The target is the replicative DNA helicase of Aequoribacter fuscus.

Target sequence: MFDEKLLAQIKRDTDMWQSPWHGLKHWSRVMVNGLSLAPETGADVDIIPYFALLHDCCRHDEYEDPLHGPRAASYAKKHRHLIQLDDYQFYLLIRACAGHTHALPGCRASFNDTIATCWDADRLDIGRVGLIVDERYLFTRAAKNRVFDLI

Starting minibinder sequence: QKIRILDDDDNKELSLEEFMERFGFDDLEDKDFIEEAKEVFKSVAGGDKKELSKNESLEALGILIIDFYDDDDDDNWEQEAIDLIENVFSQ

This is the structural model for those sequences.
């Protein structure tokens, strides 16, 4: 379950939670995906629900919104008091949110298991917009194995 | 303040060299940041693409500068990024 106070704050600040493509249903699937990957990747299970809730919450457009990743990071900083993470965990959350759209495998941030898991959790849900998961854009072996098993 | 996309009337694009030069990234003494900027450029460009559009450049810039702003400055960073992009692409 998502943190109730943070979710309530997001619902006060935006209507994005209602979106069929980038709203609460998407956030829930990202959380489930990430928590499912974490035992294999070693990701921090305390960070994943915050990433899932925040990463798309500040979108202004369903298709193209170049700053929505950095905007999610900014939003998290503004509401730090609602996020029960230590400073290192919070740093990882901010990096995961800011770069989640276009990061490529091999980038330095993806060497952190939590960041890589968050990004894969999101990318495994690409089917919601009519696209097919491309394993070349997945970071963890766990996520790549999920794609091969589904074929 | 909501920002969707910028007008890209001139179809201008920036190569990696132009991006690094126009935003002053190649003048920095921080080699780790310079390498990150190159990685971000490549990620936003995607595939075999060698240039960024105006809005792609805005995205790359946003990713790179967000760490320089704290919670007291969060409203300024977005407009400053927009202003920098508009200035660069107007030249």
């Amino acid at each position: 379950m998502f943190d109730e106070k943070l979710l309530a704050q997001i619902k006060r600040d935006t209507d994005m939670w209602q979106s069929p493509w980038h709203g609460l249903k998407h956030w829930s699937r990202v959380m489930v995906n990430g928590l499912s990957l974490a035992p294999e990747t070693g990701a921090d299970v305390d960070i994943i629900p915050y990433f899932a809730l925040l990463h798309d919450c500040c979108r202004h457009d369903e298709y193209e919104d170049p700053l929505h990743g950095p905007r999610a990071a900014s939003y998290a900083k503004k509401h730090r008091h609602l996020i029960q993470l230590d400073d290192y965990q919070f740093y990882l959350l901010i990096r995961a949110c800011a770069g989640h759209t276009h990061a490529l495998p091999g980038c330095r941030a993806s060497f952190n298991d939590t960041i890589a898991t968050c990004w894969d959790a999101d990318r495994l849900d690409i089917g919601r917009v009519g696209l097919i998961v491309d394993e070349r854009y997945l970071f963890t072996r766990a996520a790549k194995n999920r794609v091969f098993d589904l074929i | 303040q909501k920002i969707r996309i910028l007008d890209d009337d001139d179809n201008k694009e920036l190569s990696l060299e132009e991006f690094m030069e126009r935003f002053g990234f190649d003048d920095l003494e921080d080699k780790d940041f310079i390498e990150e900027a190159k990685e971000v450029f490549k990620s936003v460009a995607g595939g075999d693409k060698k240039e960024l559009s105006k809005n792609e450049s805005l995205e790359a810039l946003g990713i790179l500068i967000i760490d320089f702003y704290d919670d007291d400055d969060d409203d300024n960073w977005e407009q400053e990024a927009i202003d920098l992009i508009e200035n660069v692409f107007s030249q």

None of these binders has been made or tested, and every structure and binding effect described here is a prediction.

## Design 1

Q: Binder residue G47 lies in a loop and has no lasting contact with the target. What does G47F do?

A: It gives a predicted gain and becomes the current lead. F47 rests against target L104, R136 and Y137, so the ring probably covers surface that glycine leaves bare. Elsewhere, binder R4 adds contacts with target H60 and D61, and binder D75 forms a salt bridge with target K78.

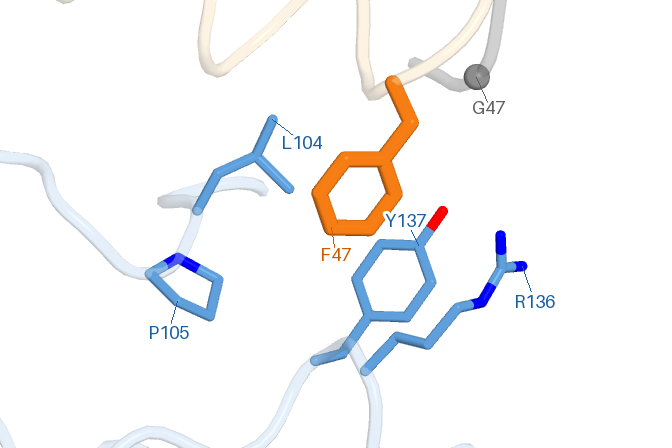
G47F beside target L104, P105, R136 and Y137, with the old residue gray, the new one orange and the target's residues blue. Throughout, dashed lines are the polar contacts of just the one model drawn; a bond that most other predictions lack is treated as absent in the text.

## Design 2

Q: Binder I3 has no steady contact, E39 meets target C107 and R108, N55 touches target P66, and E59 lies against target P66 and hydrogen-bonds to H102. How does I3A/E39L/N55L/E59D compare with the current lead?

A: It scores far below, and no reliable bound structure emerges. Shortening E59 or removing the charge near target R108 could matter, but the substitutions cannot be judged separately.

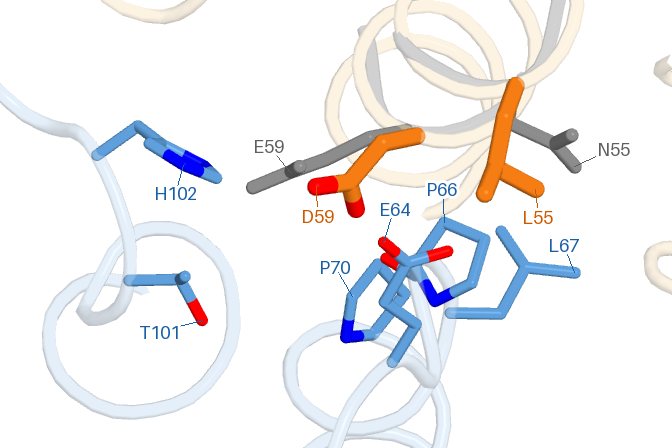
E59D and N55L overlaid on the lead's pose, near target E64, P66, L67 and H102.

## Design 3

Q: Binder E39 and E59 hold those same contacts, F47 sits on target L104, R136 and Y137, and D75 pairs with target K78. What follows from E39Y/F47M/E59D/D75L?

A: The predicted loss is large, and the binder's placement is uncertain. E59D appears here as in design 2, but both designs also change position 39 and others, so its role remains open.

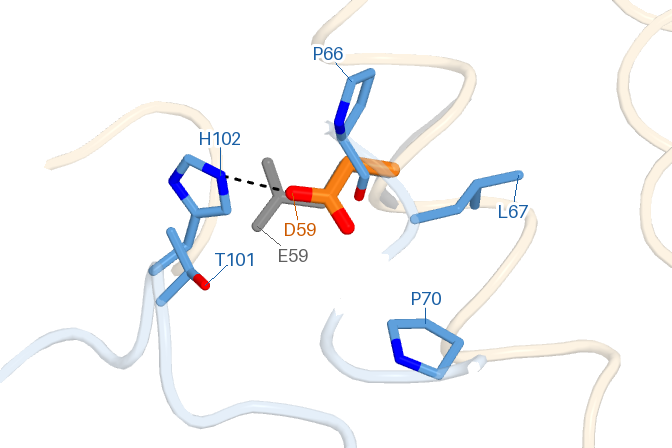
E59D with target P66, L67, P70, T101 and H102.

## Design 4

Q: G62, in the binder's third helix, only grazes target L67 and P70. What happens with G62Q?

A: The design falls far below the current lead, with no dependable binding arrangement. The helix probably lies so close to the target here that a glutamine side chain has no room.

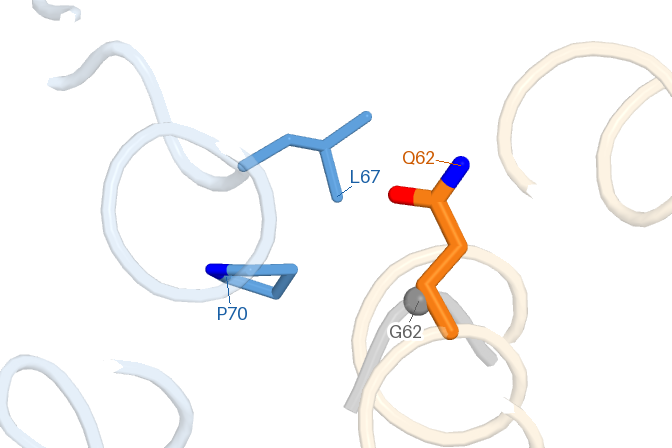
G62Q next to target L67 and P70.

## Design 5

Q: W77, in the binder's fourth helix, lies across target L67, P70, R71 and S74 and hydrogen-bonds to S74. How does W77N fare?

A: It brings a large predicted loss and leaves the docking unresolved. Asparagine can form hydrogen bonds, but it is probably too small and polar to replace the broad indole ring.

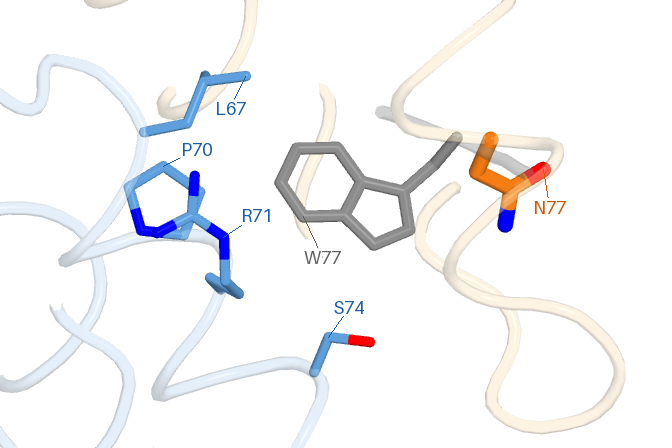
W77N beside target L67, P70, R71 and S74.

## Design 6

Q: Binder G62 is in faint contact with target L67 and P70. What is the effect of G62V?

A: This design also scores far below the current lead and has no trustworthy placement. Both polar glutamine and nonpolar valine are poorly tolerated, which points to a lack of space more than to polarity.

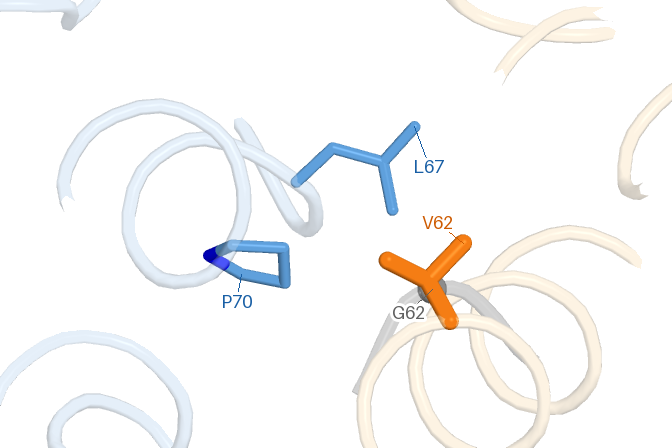
G62V next to target L67 and P70.

## Design 7

Q: Binder S43 touches target A103, F47 covers target L104, R136 and Y137, E59 meets target P66 and H102, and the Y69 backbone hydrogen-bonds to target K77. What does S43K/F47E/E59R/Y69N do?

A: A large predicted loss follows, without a well-defined complex. Losing the ring at 47, enlarging 43 and reversing the charge at 59 are all plausible causes.

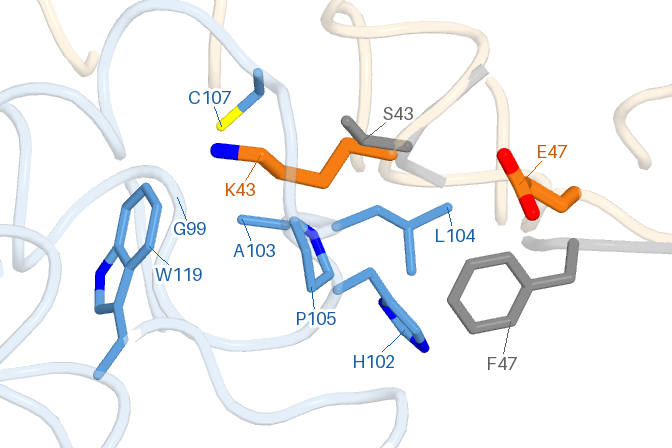
F47E and S43K overlaid on the lead's pose, near target H102, A103, L104 and P105.

## Design 8

Q: D67, in the binder's third helix, just brushes target K77, I94 and R95. How does D67E compare?

A: It scores far above the current lead and takes its place. E67 lies against target R95 and forms a salt bridge with it, probably because the extra methylene brings the carboxylate within reach. The gain comes even though binder Y69 loses its backbone hydrogen bond to target K77.

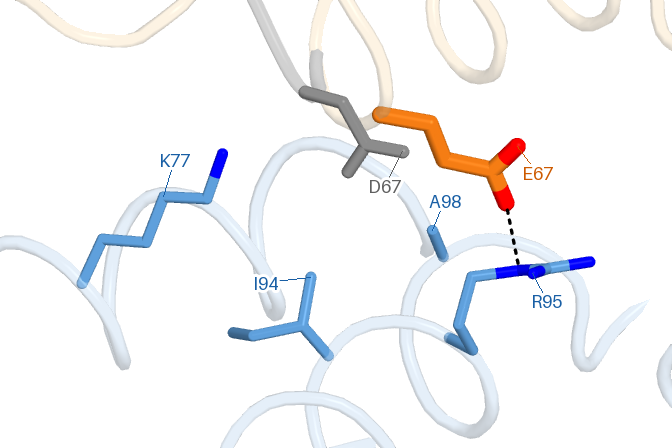
D67E among target K77, I94, R95 and A98.

## Design 9

Q: Binder R4 touches target H60 and pairs with D61, while binder E35 skims target R108. Binder E59 meets target P66 and H102, and binder E78 touches target L67 and pairs with R71. What comes of R4N/E35K/E59Q/E78D?

A: The result is a large predicted loss. N4 has no steady contact, and nearby binder K2 and I5 let go of target H60 and P66, respectively. K35 puts a positive charge near target R108, and D78 trades its partners for target S74 and K77. Q59 keeps the glutamate's contacts. Broken charge pairs and repulsion may both contribute, though no substitution is isolated.

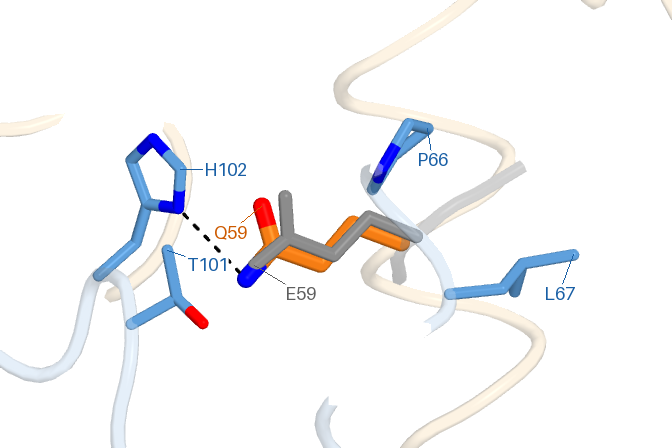
E59Q with target P66, L67, T101 and H102.

## Design 10

Q: Binder E39 touches target C107 and holds R108 by both a salt bridge and a hydrogen bond to its backbone. Binder I63 touches target P70, while Y69 and I85 have no steady contact. How does E39D/I63T/Y69E/I85V fare?

A: A predicted gain makes it the current lead. D39 keeps the glutamate's contacts except the salt bridge, and binder D32 now pairs with target R108. T63 meets target A98 and H102, the E69 backbone bonds to target K77, and V85 makes no steady contact.

Binder S43 and V44 also reach target H102, while binder N55 leaves target P66. A closer fit around H102 may explain the gain, but the credit belongs to the set.

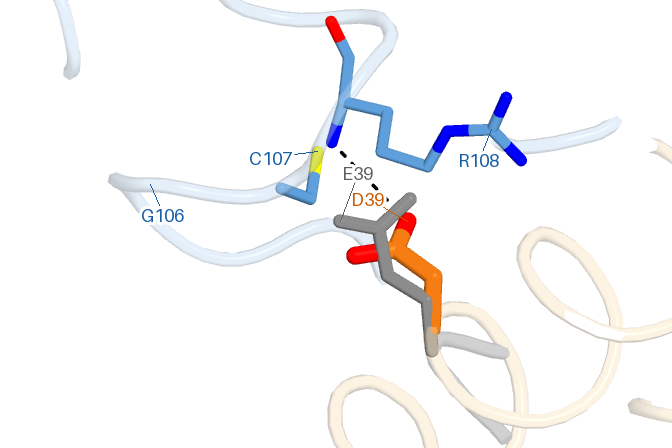
E39D beside target G106, C107 and R108.

## Design 11

Q: Binder D32 pairs with target R108, and G62 grazes target L67 and P70. Binder I66 rests on target P70, A73 and S74, with a backbone bond to K77, and binder E78 touches target L67 and pairs with R71. What does D32N/G62F/I66E/E78K do?

A: It lands far below the current lead, with no credible bound structure. Given designs 4 and 6, crowding at 62 may be enough to explain this. The design also removes the acids facing two target arginines and puts a charge on a largely nonpolar patch.

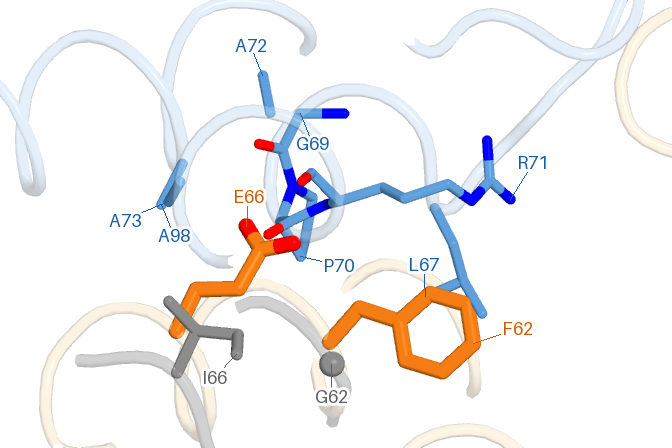
I66E and G62F overlaid on the lead's pose, near target L67, P70, R71 and A73.

## Design 12

Q: E36, in the binder's second helix, forms salt bridges with target R95 and R108. What is the effect of E36H?

A: It scores about level with the current lead and is not kept. H36 rests against target R95. Binder E35 and D39 take up salt bridges with target R108 as D32 releases it, and binder V40 meets target H102. The neighboring acids appear able to compensate.

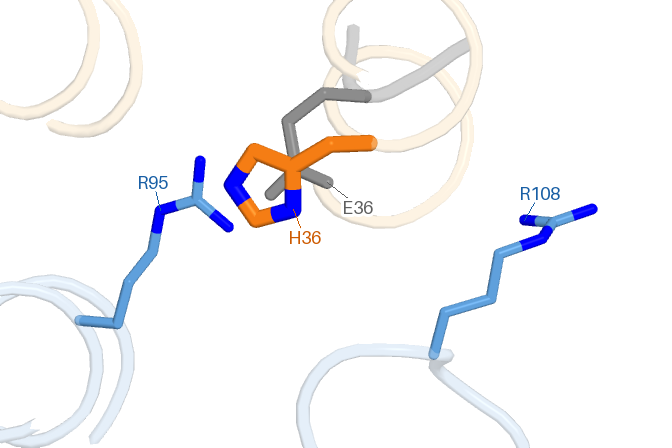
E36H with target R95 and R108.

## Design 13

Q: L58, in the binder's third helix, sits against target L67. How does L58Y compare?

A: It gives a predicted loss, so leucine stays. Y58 makes only faint contact with target L67, suggesting that the larger, flat ring fits this spot less well than a branched aliphatic side chain.

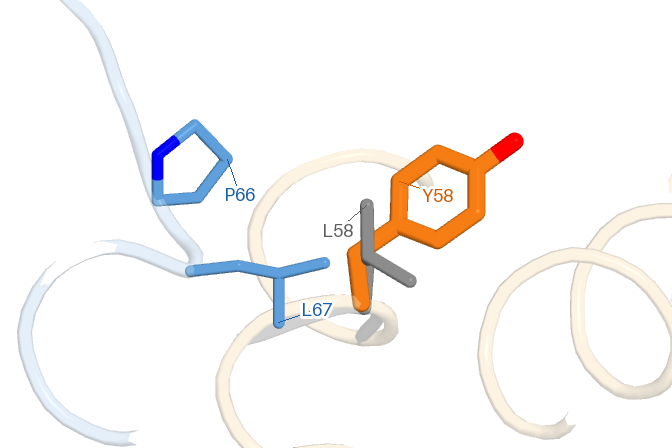
L58Y next to target P66 and L67.

## Design 14

Q: Binder I66 touches target P70, A73 and S74, and its backbone bonds to target K77. What happens with I66V?

A: Predicted binding is essentially unchanged, and the current lead stands. V66 loses target S74 but keeps the other contacts, so isoleucine's extra carbon seems to add little.

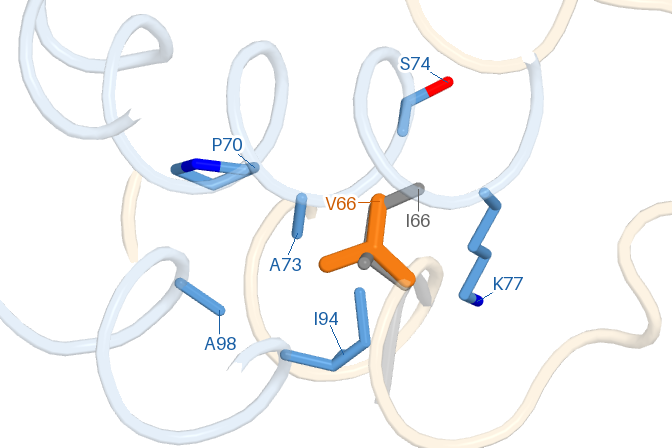
I66V among target P70, A73, S74, K77, I94 and A98.

## Design 15

Q: N87, in the binder's fourth helix, has no lasting contact with the target. What does N87K do?

A: It roughly ties with the current lead and is not carried forward. K87 makes no steady contact either, which likely explains why the added charge matters little.

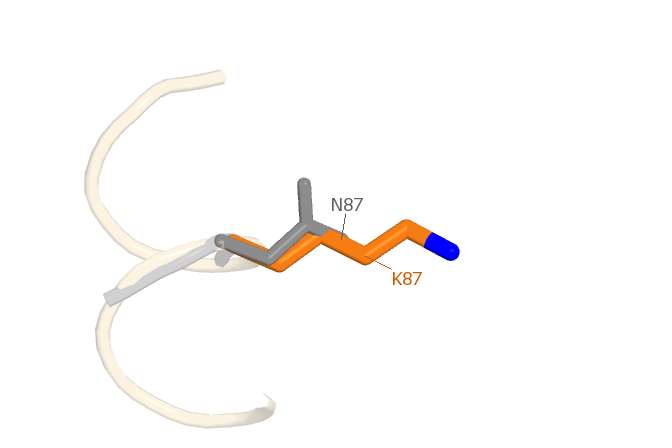
N87K, with no target residue close enough to be drawn.

## What the predictions favor

The best design overall is design 10, which carries E39D/G47F/I63T/D67E/Y69E/I85V. It scores far above the starting binder, and its interface is predicted with confidence.

Final sequence: QKIRILDDDDNKELSLEEFMERFGFDDLEDKDFIEEAKDVFKSVAGFDKKELSKNESLEALGTLIIEFEDDDDDDNWEQEAIDLVENVFSQ

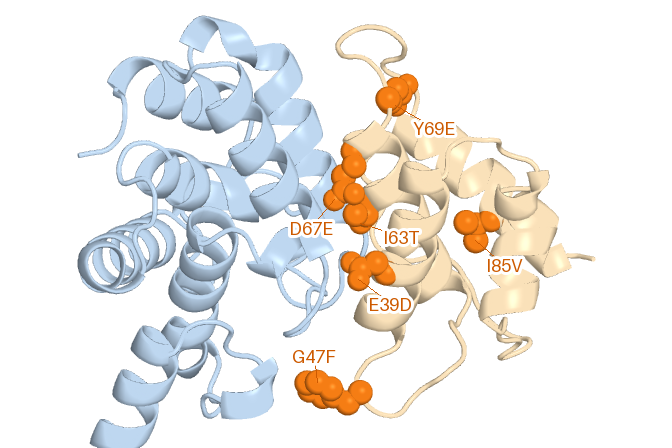
The whole final complex, with the target pale blue, the binder pale orange and the side chains that differ from the start as orange spheres.

The predictions favor a close, largely nonpolar fit over target L67, P70, A73 and S74. On the binder, that means a broad ring at W77, leucine at 58, isoleucine or valine at 66, and glycine at 62. Another ring, F47, adds predicted binding by covering target L104, R136 and Y137.

The target's arginines favor acids that can reach them. Glutamate at binder position 67, pairing with target R95, has the clearest support. Binder E78 pairs with target R71, and D32, E36 and D39 gather around target R108, although E36 can become histidine at little predicted cost.

Binder S43, V44, E59 and T63 surround target H102, and binder R4 pairs with target D61. These are reasonable to keep, though none is changed on its own.

The predictions disfavor added bulk at binder position 62, a small polar residue at 77 and tyrosine at 58. Positive charges facing target R71 or R108 also look unfavorable, but that evidence comes only from combined substitutions.